User: The target is the phosphorylated carbohydrates phosphatase from Dictyoglomus.

Target sequence: MKVSAVIFDMDGVIFDTERLGYILWKKACEEFGYIMTEEIYNETVGVNILETERIFKKYLGDIPFDKIYKRKIELTEEYIEKNGIPIKDGLFELLDFLDEKKMPRGIATSTERERAIPLLQRANILNRFDVIVCGDEVEKSKPEPDIFLLTAKKLKVDPKECIVLEDSDNGVLAATRAGMTPLLILDFKPPRPETLSRAYKVFNSLIEVKEYLKEII

Starting binder: MIKIEFYKGGSSIWYLLVATVKDKDGKDTVLAAAPFSASVDPKEARREFIKELREEGYKVELQ

The two are predicted to dock like this:
């Protein structure tokens, strides 16, 4: 397999976004006397706020969702201001390896540019990537391949020579549709069986990805 | 030969069992995989996973 670039998803690959989300929803719910669990939170991963409300009410009853949500937003803003978003284990080790190999890399994220760039700047990793493509730069979101194809185009590489690091069902499907090689990094939500079949290889961390890439680059 | 690997999930409520086979180039290819509740003993999950593989027609031998 020839590898000409590595394309990173942001949330669930670079940033530990879902774990932070769980912690802060749990805290917001607890402040109003409700117990949030990982089981409940896992159902909300990847769904909009209206669906999140329906899920919470299914398990917790007639809760003051608007107030809890406002509180969760406040907690999230405070946390990110003070700490940034936690970085997934092994990111810097993998980036250093890619630097050593002079391997081009990009980011393909569903997050809009206005939100993505400041997060990457605060983490001091913005300049570690040759190309950054954000959700507002494509008309069709994952699982459509558009964001990955645009990233490969800007990197000036053949999609067939791209590795994609993804954690999500939609992201792995998008990478497959782009004709790329999806490596699945396990994150907060368990992958669907179809996603596991589409993934070229499964990893617990970016350290494991680095060790694998040492064998093939 | 089918190899079954364990992966700790990204959250505390699940883990993953993955069945792979080596292709003709010696590369591990995913044959099947399933998440299991963390409340299930991994030894029990492995037995159930093997049982399901055999029901689907795969020849799975214990090593």
């Amino acid at each position: 397999m020839k590898v000409s670039a590595v394309i990173f998803d942001m949330d669930g690959v670079i940033f530990d976004t879902e774990r932070l989300g769980y912690i802060l929803w749990k805290k917001a719910c607890e402040e109003f006397g409700y117990i949030m669990t990982e089981e409940i939170y896992n159902e909300t991963v990847g769904v909009n706020i209206l669906e999140t409300e329906r899920i919470f009410k299914k398990y917790l009853g007639d809760i003051p969702f608007d107030k809890i949500y406002k509180r969760k937003i406040e907690l999230t803003e405070e946390y990110i201001e003070k700490n940034g978003i936690p970085i997934k284990d092994g990111l810097f080790e993998l980036l250093d390896f890619l630097d050593e190999k002079k391997m081009p890399r990009g980011i393909a994220t569903s997050t809009e540019r206005e939100r993505a760039i400041p997060l990457l700047q605060r983490a001091n990793i913005l300049n570690r990537f040759d190309v950054i493509v954000c959700g507002d730069e494509v008309e069709k979101s994952k699982p459509e391949p558009d964001i990955f194809l645009l990233t490969a185009k800007k990197l000036k590489v053949d999609p067939k020579e791209c590795i994609v690091l993804e954690d999500s069902d939609n992201g792995v499907l998008a990478a497959t549709r782009a004709g790329m090689t999806p490596l699945l990094i396990l994150d907060f939500k368990p992958p669907r069986p179809e996603t596991l079949s589409r993934a070229y290889k499964v990893f617990n961390s970016l350290i494991e990805v680095k060790e694998y890439l040492k064998e093939i680059i | 030969m089918i190899k079954i690997e364990f992966y700790k999930g990204g959250s505390s409520i699940w883990y993953l069992l993955v069945a792979t086979v080596k292709d003709k180039d010696g590369k591990d290819t995913v044959l099947a995989a399933a998440p299991f509740s963390a409340s299930v003993d991994p030894k029990e999950a492995r037995r159930e996973f093997i049982k399901e593989l055999r029901e689907e027609g795969y020849k799975v031998e214990l090593q």

Model: Every structure and binding outcome here is computed, not measured.

User: The binder's loop residue Ile13 rests against target Glu38, Glu39 and Asn42. Is I13V predicted to be enhancing, neutral or detrimental?

Model: Neutral, so the parent sequence stays. Valine reaches the same residues, suggesting that isoleucine's extra carbon adds little.

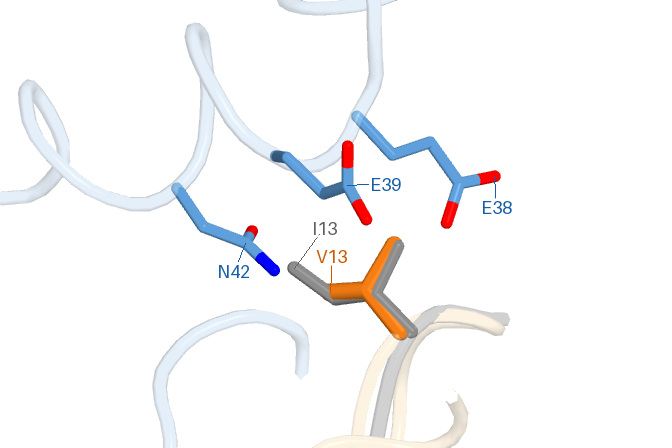
I13V beside target Glu38, Glu39 and Asn42, with the old side chain gray, the new one orange and target residues blue. In every panel, a dashed line is a polar contact in that particular model; a bond that most other predictions lack is treated as absent in the text.

User: Pro35, in the binder's third strand, touches target Pro190. Is P35V predicted to bind worse than the parent sequence?

Model: No, better, and it is carried forward. Valine meets both Pro190 and Pro191. Its branched, nonpolar side chain probably suits these rings, and the strand, better than proline does.

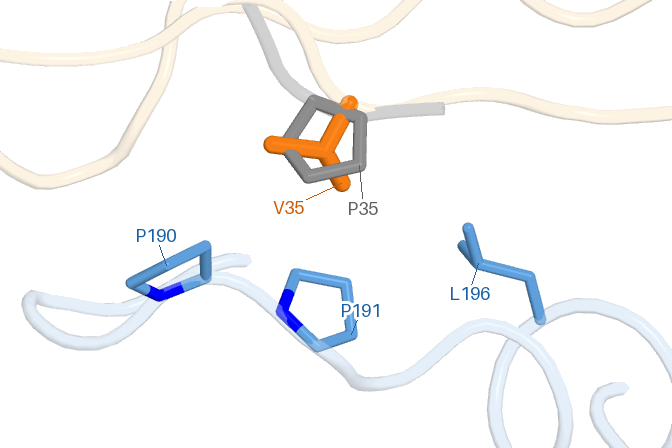
P35V with target Pro190, Pro191 and Leu196.

User: The backbone of binder loop residue Lys8 hydrogen-bonds to target Asn204. Trp14, in the second strand, lies against target Leu186 and Lys189 through Pro191, and bonds to Phe188's backbone. Should K8Q+W14V count as a gain-of-binding variant?

Model: No, it is predicted to lose heavily and is dropped. No reliable bound arrangement emerges. Valine could hardly replace tryptophan's broad ring or its hydrogen bond, but K8Q may share the blame.

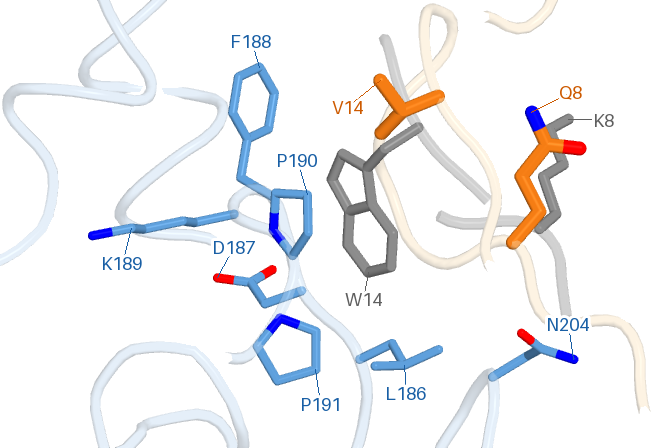
K8Q+W14V with target Leu186 through Pro191 and Asn204.

User: Tyr7, in the binder's first strand, contacts target Leu186, Val202 and Asn204. What does Y7H do to affinity?

Model: Nothing meaningful is predicted, so tyrosine stays. Histidine loses Val202 but hydrogen-bonds to Asn204, perhaps an even trade.

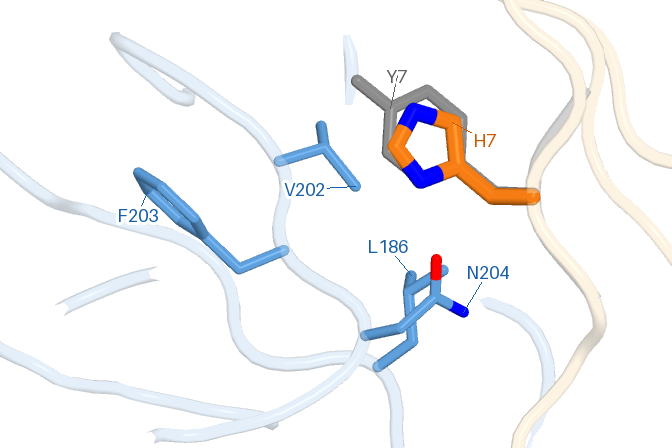
Y7H with target Leu186, Val202, Phe203 and Asn204.

User: Lys27, in the binder's third strand, leans on target Tyr200. Could K27V cost some grip?

Model: No, the modelled grip stays as before, and lysine remains. Valine touches target Tyr212 instead, so one aromatic neighbor may substitute for another.

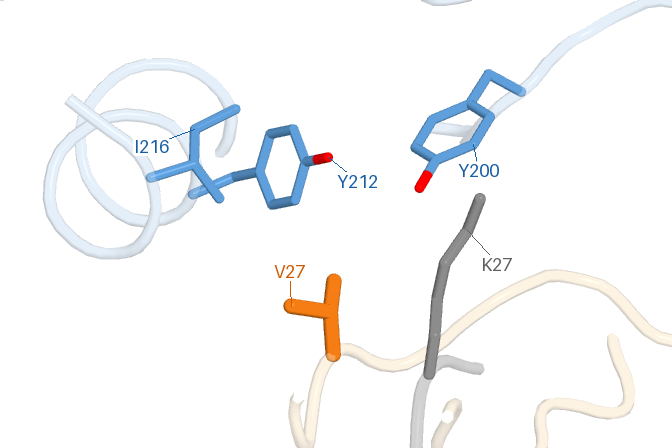
K27V with target Tyr200, Tyr212 and Ile216.

User: With Val35 in place, binder Ile13 still meets target Glu38, Glu39 and Asn42. After I13V, is binding more or less avid?

Model: Apparently neither; predicted binding is unchanged, and isoleucine stays. This time valine misses Asn42, which seems to matter little.

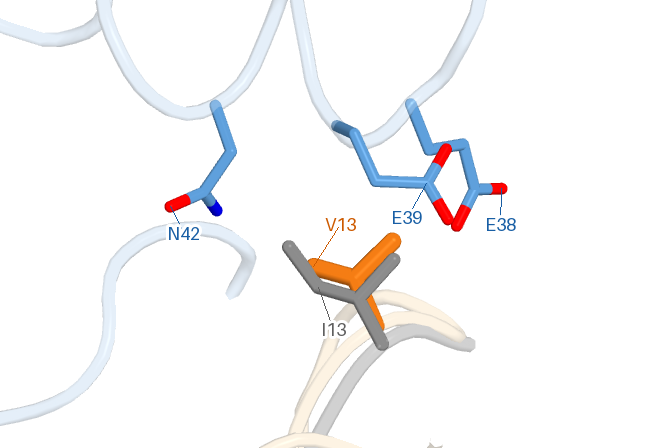
I13V with target Glu38, Glu39 and Asn42.

User: Binder Lys22, in the second strand, has no consistent target contact, while Ala33, in the third, touches target Leu196. How would you classify K22E+A33S?

Model: Enhancing, by prediction, and it becomes the parent sequence. Glu22 grazes target Lys201, and Ser33 brushes Pro193 and Leu196. The backbones of binder Asp25 and Gly26 gain hydrogen bonds to target Tyr200 and Lys201, and Trp14 settles against Phe188. Reversing the charge near Lys201 plausibly helps, though neither mutation is tested alone.

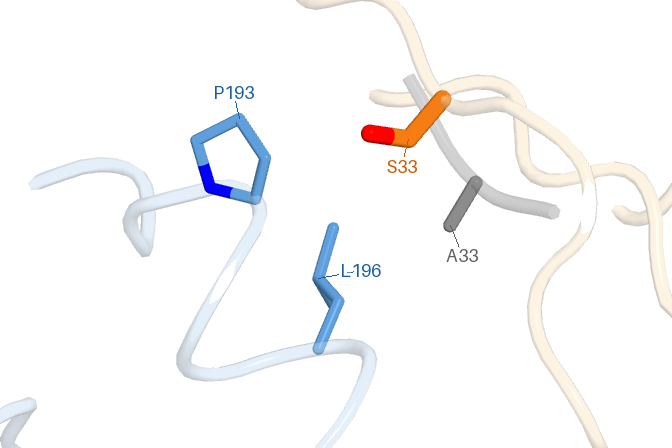
A33S with target Pro193 and Leu196.

User: Binder loop residue Ser11 touches target Phe188 and hydrogen-bonds to its backbone and to Asn42. Is S11L worse than the parent sequence?

Model: Yes, it is predicted to bind worse and is dropped. Leucine contacts target Arg19, Tyr22 and Phe188, and its backbone bonds to Glu38. However, serine's bonds disappear, as do those from binder Ser12 to Glu38 and Lys8 to Asn204. The larger side chain may displace the loop.

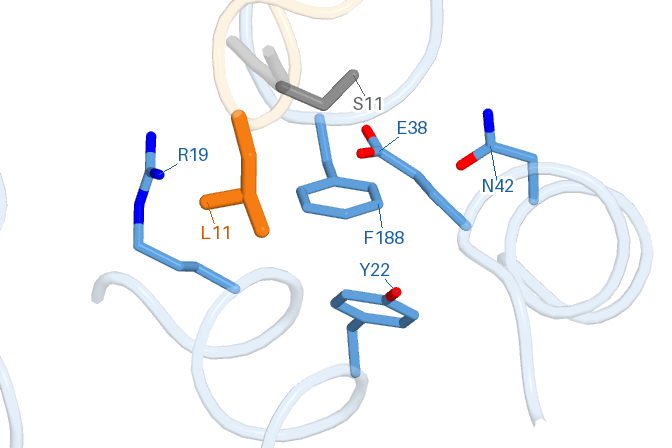
S11L with target Arg19, Tyr22, Glu38, Asn42 and Phe188.

User: Next door, binder Ser12 hydrogen-bonds to target Glu38 through both backbone and side chain. Is S12L a gain-of-binding variant?

Model: No, it loses predicted binding, so serine stays. Leucine keeps only the backbone bond, and the contacts of neighboring Ser11 and Ile13 shift. A hydroxyl probably suits the carboxylate better than a hydrocarbon does.

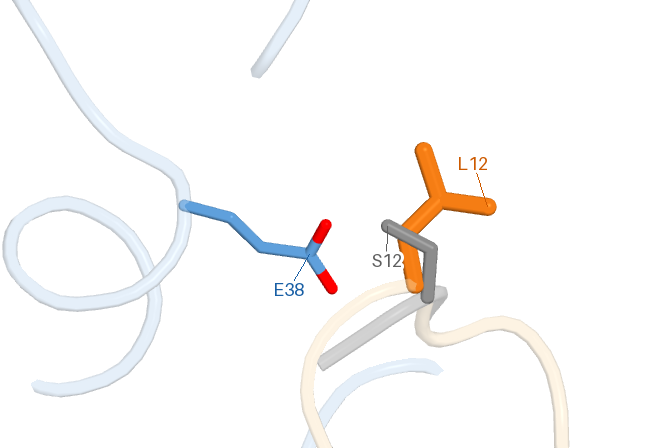
S12L with target Glu38.

User: Binder Tyr7 still sits against target Leu186, Val202 and Asn204. What does Y7F do to affinity?

Model: It raises predicted affinity and is kept. Phenylalanine holds those contacts and adds target Phe203. Elsewhere, binder Ser11 switches its hydrogen bonding to Glu38, and Leu16 replaces Trp14 against Pro191. This largely nonpolar patch seems to prefer a ring without polar groups.

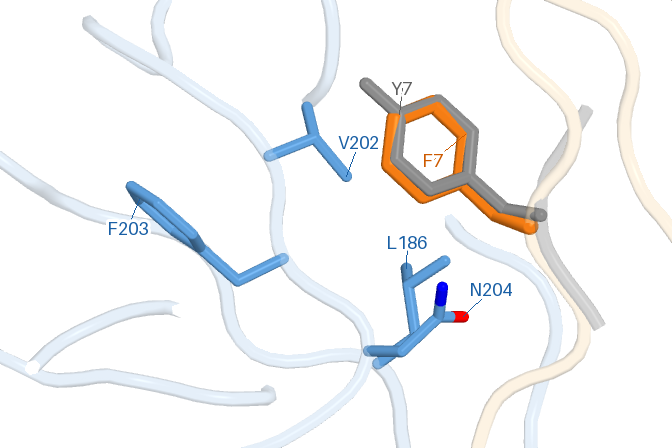
Y7F with target Leu186, Val202, Phe203 and Asn204.

User: Binder Lys8 bonds to target Asn204 through its backbone. Could K8L cost some grip?

Model: Yes, the predicted grip loosens sharply, so lysine stays. The backbone bond survives, while binder Phe7 loses Phe203 and Ser11 loses Glu38. These small shifts don't explain so large a drop.

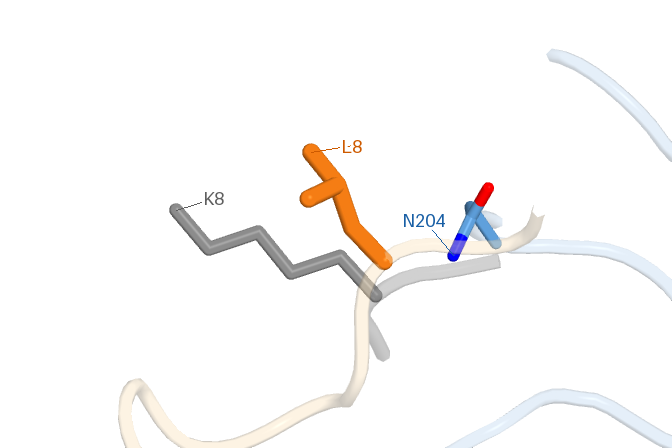
K8L with target Asn204.

User: Binder Phe7 covers target Leu186 and Val202 through Asn204, and Ile13 meets Glu38, Glu39 and Asn42. After F7Y+I13F, is binding more or less avid?

Model: Far less avid, the model suggests, and both are discarded. Tyr7 loses Phe203 and Asn204, and Phe13 loses Glu38. A salt bridge from binder Glu22 to target Lys201 also goes. Undoing Y7F probably accounts for part of the loss, and a ring at 13 may be too bulky.

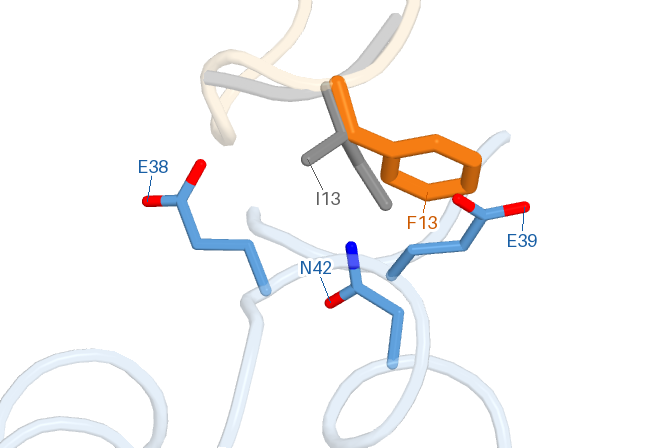
I13F with target Glu38, Glu39 and Asn42.

User: Binder Glu22 pairs with target Lys201, and the backbone of loop residue Asp25 bonds to Tyr200. Is E22M+D25S enhancing, neutral or detrimental?

Model: Detrimental, by prediction, so the parent sequence stands. Neither new residue holds a lasting contact, and binder Gly26 loses its bond to Lys201. Removing negative charge near that lysine is a likely cause, though the mutations can't be separated.

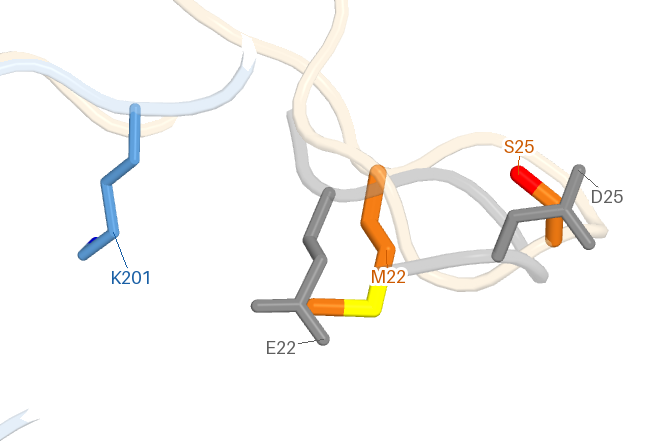
E22M+D25S with target Lys201.

User: Binder Phe7 lies against target Leu186 and Val202 through Asn204. Lys27 touches Tyr200 and now bonds to Ser197's backbone. Is F7Y+K27S worse than the parent sequence?

Model: Yes, far worse in the prediction, and it is dropped. Tyr7 again misses Phe203, while Ser27 keeps Tyr200 but loses Ser197. Both may contribute, though valine was tolerated at 27 in an earlier parent sequence.

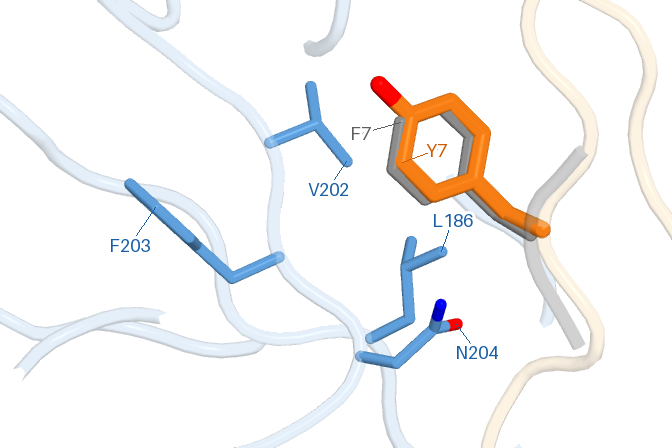
F7Y with target Leu186, Val202, Phe203 and Asn204.

User: Binder Ser11 now bonds to target Glu38 and touches Phe188. Should S11D count as a gain-of-binding variant?

Model: No, predicted binding falls, and serine stays. Aspartate forms a salt bridge with target Arg19 but brings its charge close to Glu38. As with S11L, position 11 gains a backbone bond to Glu38 while Ser12 loses its bonds there. Repulsion and a shifted loop may outweigh the salt bridge.

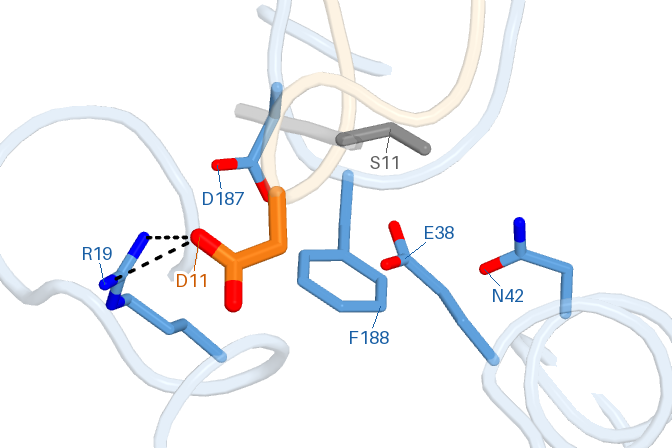
S11D with target Arg19, Glu38, Asn42, Asp187 and Phe188.

User: In the binder's strands, Ile4 and Ser37 make no regular target contact, Phe6 skims target Asn204, and Leu16 touches Pro191 and Leu196. What does I4V+F6Q+L16I+S37P do to affinity?

Model: It raises predicted affinity, and all four are kept. Val4 and Pro37 still make no regular contact, Gln6 skims Asn204, and Ile16 retains only Pro191. The contacts don't explain the gain, and no single mutation can be credited.

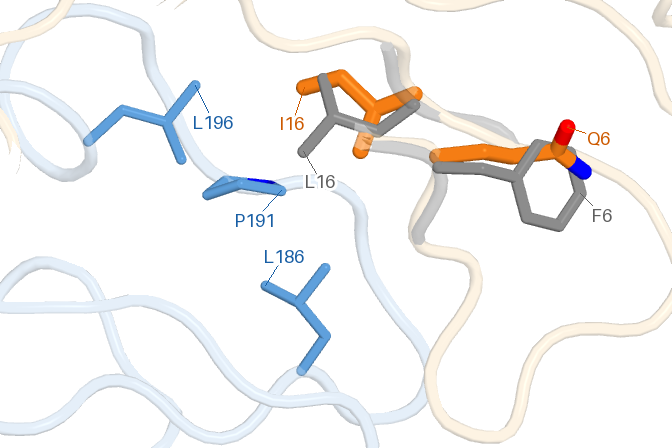
L16I and F6Q with target Leu186, Pro191 and Leu196.

User: Which design is best overall?

Model: That last variant, which is predicted to bind far better than the start, with a confidently modelled interface. It carries I4V+F6Q+Y7F+L16I+K22E+A33S+P35V+S37P.

Final binder: MIKVEQFKGGSSIWYILVATVEDKDGKDTVLASAVFPASVDPKEARREFIKELREEGYKVELQ

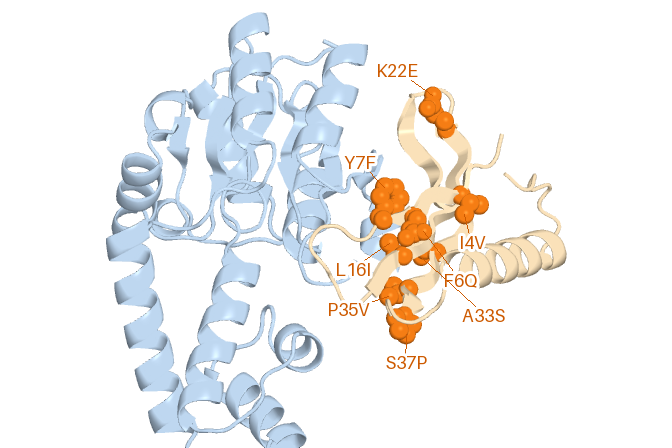
The final complex, with the target pale blue, the binder pale orange and side chains that differ from the start as orange spheres.

User: What does this target want from a binder?

Model: The predictions favor nonpolar cover for target Leu186 through Pro191 and Val202 through Asn204. That means phenylalanine at binder position 7 in preference to tyrosine or histidine, valine at 35, and probably tryptophan at 14, which is replaced only alongside another mutation.

Near target Glu38, they favor serines at binder positions 11 and 12, with isoleucine or valine at 13. Around target Tyr200 and Lys201, they favor acidic partners: binder Glu22 and Asp28 form salt bridges with the lysine, and the backbones of Asp25, Gly26 and Asp28 add hydrogen bonds.

They also favor keeping binder Lys8, for reasons that remain unclear. The changes they disfavor are leucine at 8, 11 or 12, aspartate at 11, and removing the acids at 22 and 25 together.